The binder covers a surface of the Clostridia ribonuclease P protein component where strands, flanking helices and loops meet. Hydrophobic side chains lie there among polar ones and many lysines and arginines.

Target sequence: MRYGVLCENHLYNKVFSARKKAGGKTVVVYYLKDLKANKLRKANPMKEKINRMGISVSKKNGGAVKRNRAKRIIREAYRQIESERPLKKGNLIVILAREGIGGAKMQDVKRDLFRSFERLELFL

The binder is a nanobody, which starts as: QVQLVESGGALVQPGGSLRLSCAASGFISDYVIMRWYRQAPGKEREWVAYILAALDRTSYEDSVKGRFTISRDDARNTVYLQMNSLKPEDTAVYYCAKDPDGGDYGDGLSWGQGTQVTVSS

Backbone model:
């Protein structure tokens, strides 16, 4: 696992308050520089920063089974992209499922995520 | 392209209340974030609040928490900012903003023209 899990509700709020986003039919990506990761690197310059990633799925996307499937395919797509192409480190990343994820396969989500990361310049 | 028009700005005394409105010219998806910003004279425009209806999520800049409330009326295509316990420091032009629709990744928000709020004795 090359990322930490974003758990804190107040950090989700901060990321959504940021203006930069990119997405497609299945997902939208929001990100914000992680100030805590910067502090940790200043204290130990030899330690690399990591990204923290969170997934949000609305009740409008369906019942618990459909929402859990959306989370699983988003995580799988994210892991595949990260393994294939390095991301810039030290960011908070929130991936919001859109209406179109209900009929999507993991490959559709992967395509939307990859294009979103390119547009946001999140790849190294 | 959806146009945004703010209204409701006024001169009020400290401790007073105002409700700002942001009327949109057309439909705005629940998955699109709607925002309020403000700009005081000589300062940069700063974020005040947002609403993301798809997640029932709202958030506020620290200095307005507990005093301001953002809300949305889908039937009227309108976003509101209820401002209570107003302070002279809240004096600014208030702007409504809309995130880009999905698919097209423009660099900027869509903005209204702004409405002046003045809090003064």
């Amino acid at each position: 696992m090359r990322y930490g899990v974003l758990c804190e509700n107040h950090l989700y709020n901060k990321v959504f308050s940021a203006r930069k986003k990119a997405g497609g039919k299945t997902v939208v990506v929001y990100y914000l520089k992680d100030l805590k990761a910067n502090k940790l690197r200043k204290a130990n310059p030899m330690k690399e920063k990591i990204n923290r990633m969170g997934i949000s799925v609305s009740k409008k996307n369906g019942g618990a089974v459909k929402r859990n499937r959306a989370k699983r395919i988003i995580r799988e797509a994210y892991r595949q992209i990260e393994s294939e192409r390095p991301l810039k480190k030290g960011n908070l990343i929130v991936i919001l499922a859109r209406e179109g994820i209900g009929g999507a396969k993991m490959q559709d989500v992967k395509r939307d995520l990859f294009r979103s990361f390119e547009r946001l310049e999140l790849f190294l | 392209q959806v146009q945004l028009v703010e209204s409701g700005g006024a001169l009020v005394q400290p401790g007073g209340s105002l409700r700002l409105s942001c009327a949109a010219s057309g439909f705005i998806s629940d998955y699109v974030i709607m925002r309020w910003y403000r700009q005081a004279p000589g300062k940069e425009r700063e974020w005040v609040a947002y609403i993301l209806a798809a997640l029932d999520r709202t958030s506020y800049e620290d200095s307005v928490k507990g005093r301001f409330t953002i809300s949305r009326d889908d039937a009227r295509n309108t976003v509101y900012l209820q401002m209570n316990s107003l302070k002279p420091e809240d004096t600014a032009v208030y702007y409504c903003a809309k995130d880009p629709d999905g698919g097209d990744y423009g660099d900027g928000l869509s903005w209204g023209q702004g409405t002046q709020v003045t809090v003064s004795s």

Numbering is sequential along each chain and follows no antibody scheme. Structures and outcomes alike are computed, not measured: every effect comes from comparing predicted interfaces. Each design is made from and compared with the parent sequence, meaning the best one so far.

## Design 1: A53S and G102D

The binder's A53, in CDR2, grazes target K60, and its G102, in CDR3, grazes target R98. What do A53S and G102D do together?

Predicted binding stays about the same, and neither edit is kept. S53 has no lasting contact, while D102 forms a salt bridge with target R98. The cost of stripping water from the charges may offset their attraction.

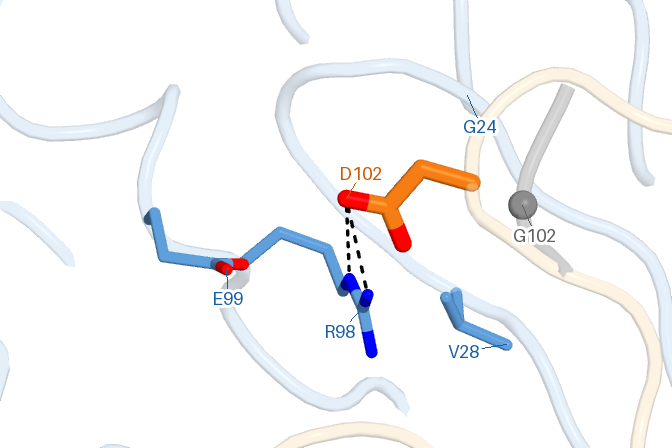
G102D near target V28, R98 and E99, with the old side chain gray, the new one orange and target residues blue. Each close-up shows one of several predicted models, with close polar atoms joined by dashes; the text counts only contacts that most of the models share.

## Design 2: I33P

In CDR1, I33 rests against target F16 and Y30. How does I33P fare?

It is predicted to impair binding and is dropped. P33 only brushes target K21 and Y30, and binder L52 loses contact with target L96. Proline probably lacks the reach to cover both aromatic rings.

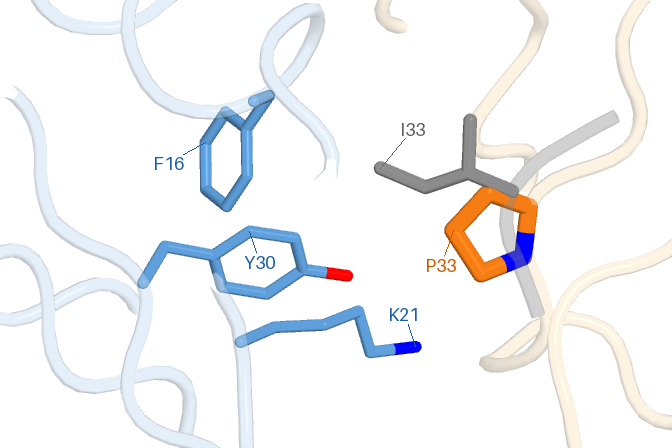
I33P beside target F16, K21 and Y30.

## Design 3: D99I

D99, in CDR3, lies against target K21. What follows from D99I?

The edit is predicted to impair binding severely, so the parent sequence stands. The binder cannot be placed reliably, leaving its contacts unknown. Plausibly, the lysine needs a polar or acidic neighbor.

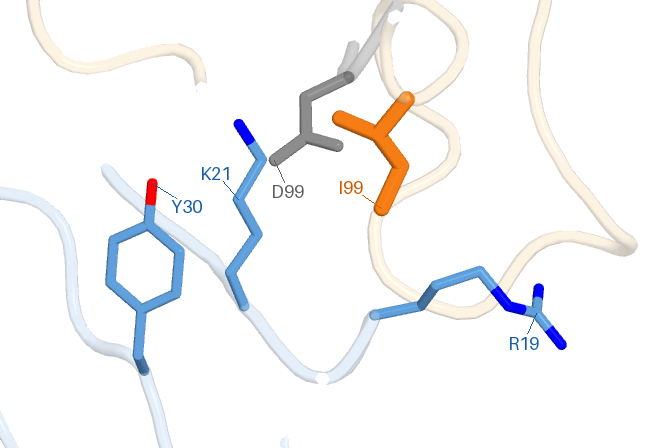
D99I with target R19, K21 and Y30.

## Design 4: L55N

L55, in CDR2, nestles among target F16, S56, S58 and L96. What happens with the similarly sized but polar L55N?

Predicted binding is greatly impaired, no dependable pose emerges, and leucine stays. An amide is probably a poor partner for the target's nonpolar F16 and L96.

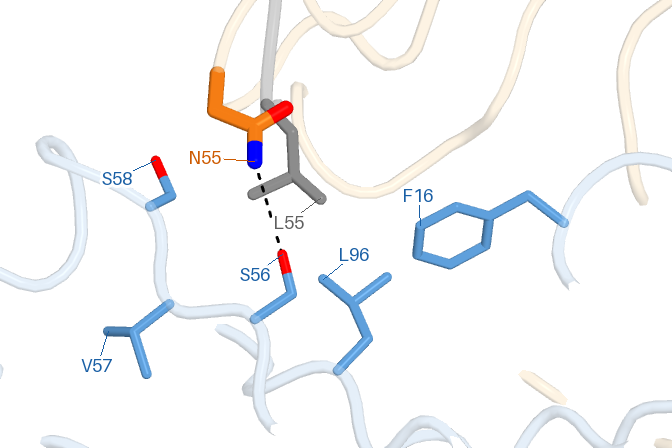
L55N among target F16, S56, S58 and L96.

## Design 5: Y31H and G103N

Y31, in CDR1, hydrogen-bonds to target N61 and leans on R98 and E99. Binder G103 skims target G23 and R98. What is the effect of Y31H with G103N?

The pair is predicted to impair binding sharply and is discarded. The modelled complex is uncertain. Histidine may not span tyrosine's contacts, but either edit could be responsible.

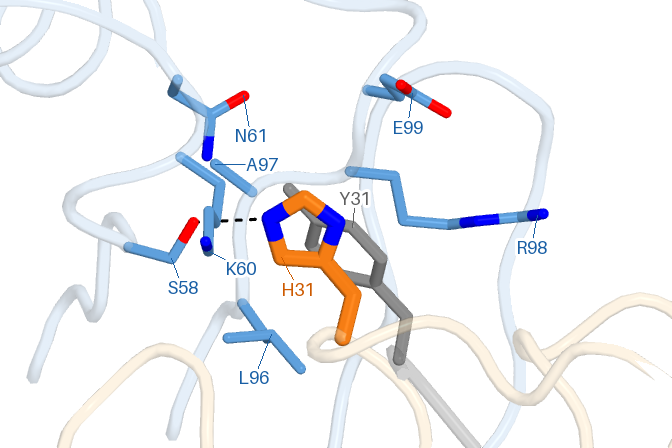
Y31H near target N61, R98 and E99.

## Design 6: I33W and Y105Q

Binder I33 touches target F16 and Y30. In CDR3, Y105 lies along target A22, G23 and R119 and hydrogen-bonds to the G23 backbone. How do I33W and Y105Q compare?

They are predicted to impair binding heavily, with no trustworthy pose, and are left behind. Tryptophan may crowd its site, or glutamine may give up useful ring packing.

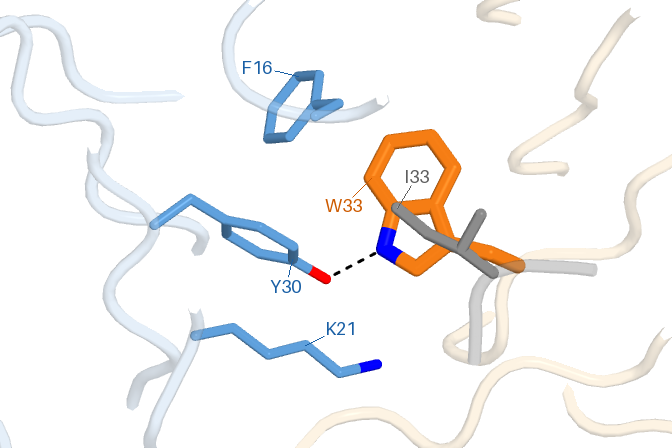
I33W beside target F16, K21 and Y30.

## Design 7: Y31L and Y105F

Binder Y31 meets target N61, R98 and E99, while binder Y105 meets target A22, G23 and R119. What comes of Y31L with Y105F?

Predicted binding is again badly impaired, and both tyrosines stay. Each edit removes a hydroxyl that may matter, but without a reliable structure the cause is unsettled.

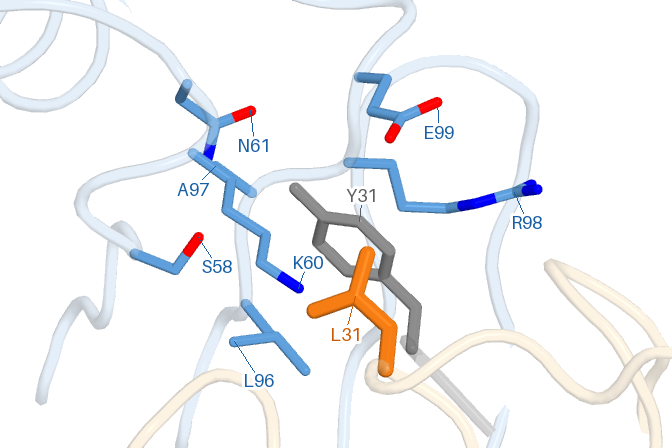
Y31L near target N61, R98 and E99.

## Design 8: G103E

Binder G103 makes only glancing contact with target G23 and R98. What does G103E do?

This edit is predicted to improve binding and enters the parent sequence. E103 lies against target K25 and forms a salt bridge, suggesting that glutamate has the length and charge to use this lysine. Elsewhere, binder S29 gains a hydrogen bond to target E99, and binder Y31 settles against target S58 and N61.

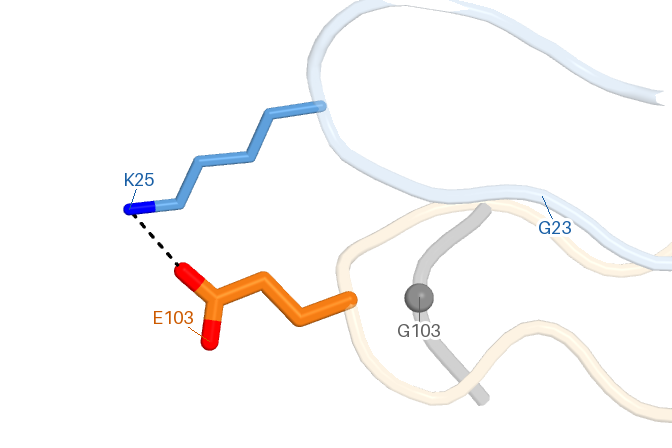
G103E with target G23 and K25.

## Design 9: Y31L and R35P

Binder Y31 now contacts target S58, N61, R98 and E99. R35, also in CDR1, hydrogen-bonds to the backbone of target F16 and S17. How does Y31L fare alongside R35P?

The combination is predicted to impair binding greatly and is not kept. No clear pose results. Proline cannot donate arginine's hydrogen bonds, nor leucine tyrosine's, so both may contribute.

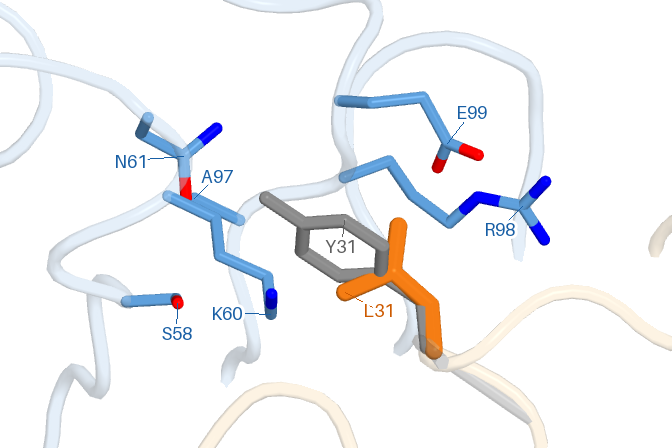
Y31L, laid onto the earlier design's pose, near target S58, N61, R98 and E99.

## Design 10: R57M

R57, in CDR2, hydrogen-bonds to target N9 and N13 and rests on F16. What changes with R57M?

Predicted binding is impaired, so arginine remains. M57 touches target N13 and F16 without the hydrogen bonds, and binder E103 loses its salt bridge to target K25. Packing alone seems insufficient beside these asparagines.

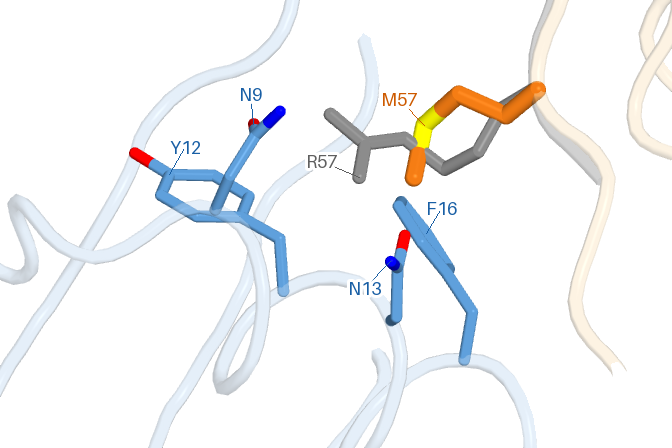
R57M beside target N9, N13 and F16.

## Design 11: L55F and R57G

Binder L55 and R57 share target F16; the leucine also meets S56, S58 and L96, and the arginine N9 and N13. What do L55F and R57G bring?

They are predicted to impair binding severely and are dropped. The binder's placement is uncertain. Glycine removes the hydrogen-bonding side chain, and phenylalanine may fit leucine's space poorly.

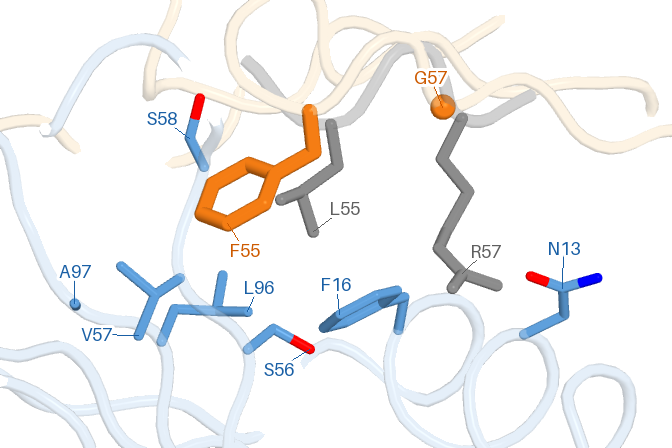
L55F and R57G with target N13, F16, S58 and L96.

## Design 12: Y31K and L55W

Binder Y31 contacts target S58, N61, R98 and E99, and binder L55 contacts target F16, S56, S58 and L96. What results from Y31K with L55W?

Predicted binding is strongly impaired, with no credible pose, and the parent sequence is unchanged. Lysine may be repelled by target R98, and tryptophan may be too bulky.

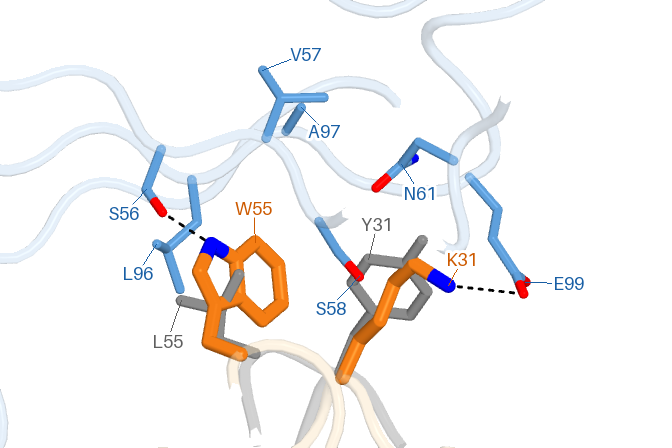
L55W and Y31K with target S56, S58, N61, L96 and E99.

## Design 13: Y50F

Y50, in CDR2, covers target N13, F16 and S17 and hydrogen-bonds to N13's side chain and backbone. What happens when Y50F removes its hydroxyl?

The edit is predicted to improve binding and is carried forward. F50 covers the same residues without the hydrogen bonds, and binder D99 loses one to target Y30. The contacts do not explain the gain; perhaps burying the hydroxyl costs more than its bonds repay.

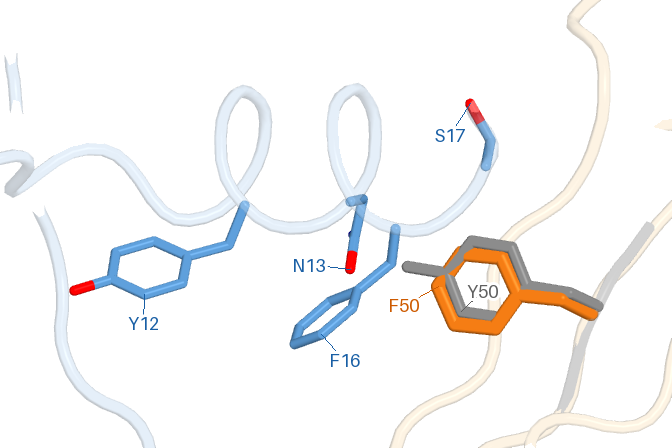
Y50F against target N13, F16 and S17.

## Design 14: D104N and G108D

In CDR3, D104 just reaches target G23, and G108 has no persistent target contact. How do D104N and G108D perform?

Together they are predicted to improve binding, and both join the parent sequence. N104 hydrogen-bonds to target R119, while D108 only grazes target K21. Backbone-to-backbone hydrogen bonds now link binder N104 and Y105 to target G23, and binder D107 to target K21. This pairing with a target strand probably explains the gain, though neither edit can be credited alone.

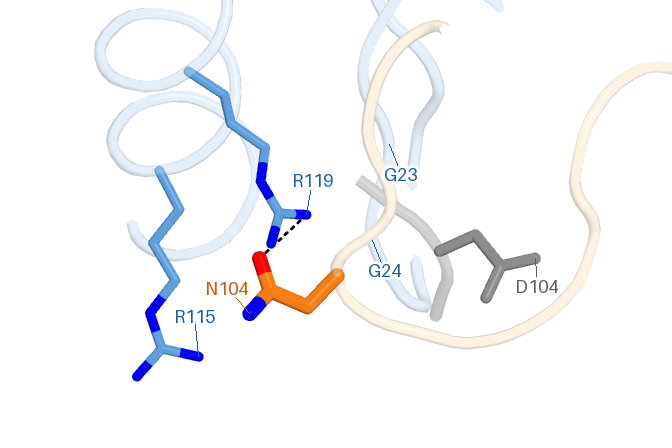
D104N, with the old binder laid onto the new pose, near target G23 and R119.

## Design 15: S29Q and F50Y

S29, in CDR1, now only brushes target E99, and binder F50 covers target N13, F16 and S17. What is the effect of S29Q with F50Y?

The pair is predicted to impair binding greatly, gives no reliable pose and is set aside. Design 13 suggests that the returning hydroxyl contributes, but glutamine's share is unknown.

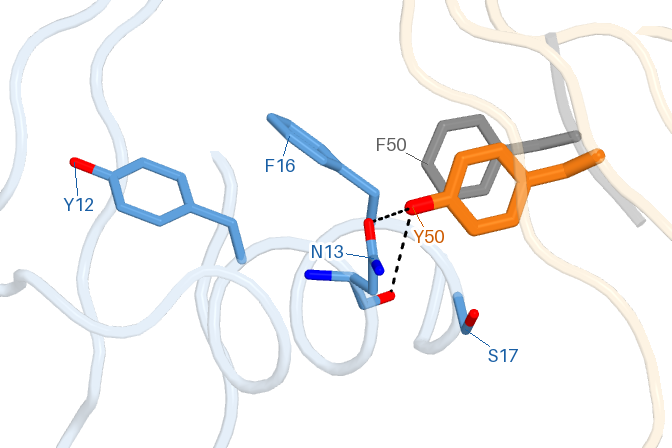
F50Y against target N13, F16 and S17.

## Design 16: L55Q

Binder L55 touches the target's polar S56 and S58 as well as its nonpolar F16 and L96. How does L55Q fare?

Predicted binding is severely impaired, and leucine is retained. Q55 hydrogen-bonds to target S56 and touches S58 but leaves F16 and L96, while binder Y31 loses target A97. As with L55N, lost hydrophobic contact is the likely cost.

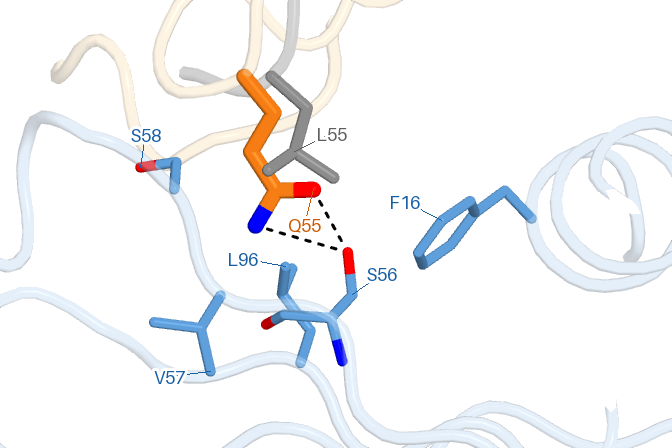
L55Q among target F16, S56, S58 and L96.

## Design 17: F50H

Binder F50 sits on the target helix bearing N13, F16 and S17. What does F50H do?

It is predicted to impair binding sharply and is dropped. H50 keeps target F16 and S17 but loses N13. Binder R57 gains contact with target Y12, yet binder N104 and Y105 lose their backbone pairing with target G23. A smaller, more polar ring may shift how the whole binder sits.

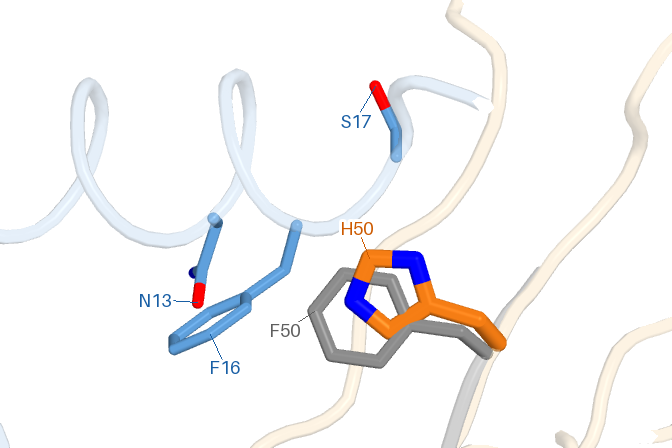
F50H against target N13, F16 and S17.

## Design 18: F50N and L55F

Binder F50 and L55 both touch target F16, with F50 also on target N13 and S17, and L55 on target S56, S58 and L96. What follows from F50N with L55F?

These edits are predicted to impair binding heavily, and neither is kept. N50 hydrogen-bonds to the backbone of target F16, and F55 meets target S56, V57, S58 and L96, but neither packs against F16, a likely cause. Binder R57 gains target Y12, while binder Y31 loses target A97, framework Y37 loses target R19, and binder N104 loses its backbone bond to target G23.

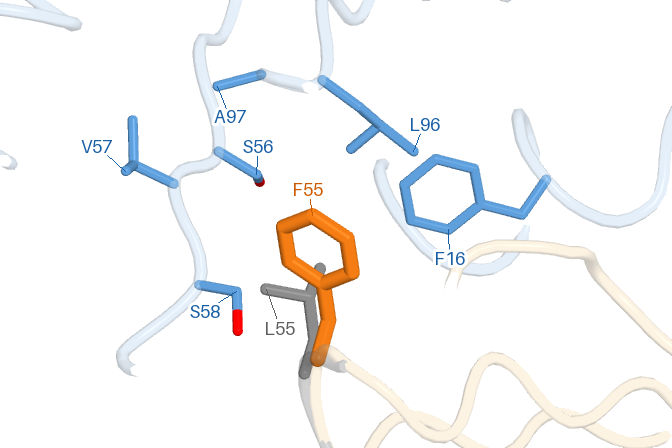
L55F among target F16, S56, V57, S58 and L96.

## What this target wants

Design 14 is the best overall. It carries Y50F, G103E, D104N and G108D, and its predicted binding is far better than the start's.

Its sequence: QVQLVESGGALVQPGGSLRLSCAASGFISDYVIMRWYRQAPGKEREWVAFILAALDRTSYEDSVKGRFTISRDDARNTVYLQMNSLKPEDTAVYYCAKDPDGENYGDDLSWGQGTQVTVSS

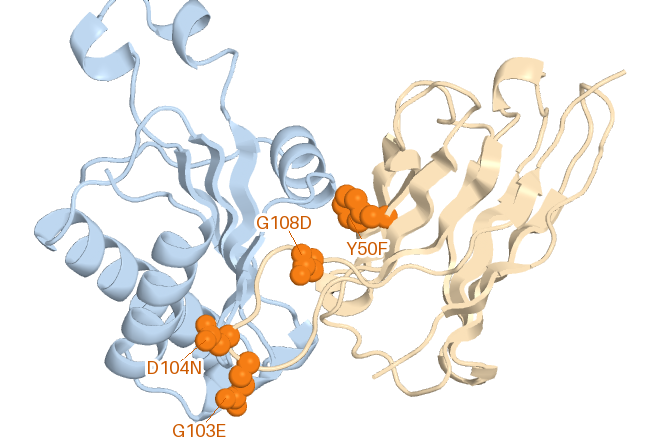
The whole final complex, with the target pale blue, the binder pale orange and side chains that differ from the start as orange spheres.

The predictions favor a hydrophobic cluster around target F16: the binder's aliphatic I33, L52 and L55, with phenylalanine at 50. Around it they favor hydrogen-bonding side chains, with binder R57 reaching target N9 and N13. Binder Y31, at target N61, and binder R35, at the backbone of target F16 and S17, also appear important, though they are only ever edited alongside another position.

In CDR3, the predictions favor acidic D99 and E103 beside target K21 and K25, and a loop carrying N104, Y105 and D108 whose backbone pairs with the target strand at K21 and G23. They disfavor polar replacements at binder positions 50 and 55, proline at 33, and nonpolar replacements at 57 and 99. On this surface, a new hydrogen bond is not expected to make up for lost packing against target F16.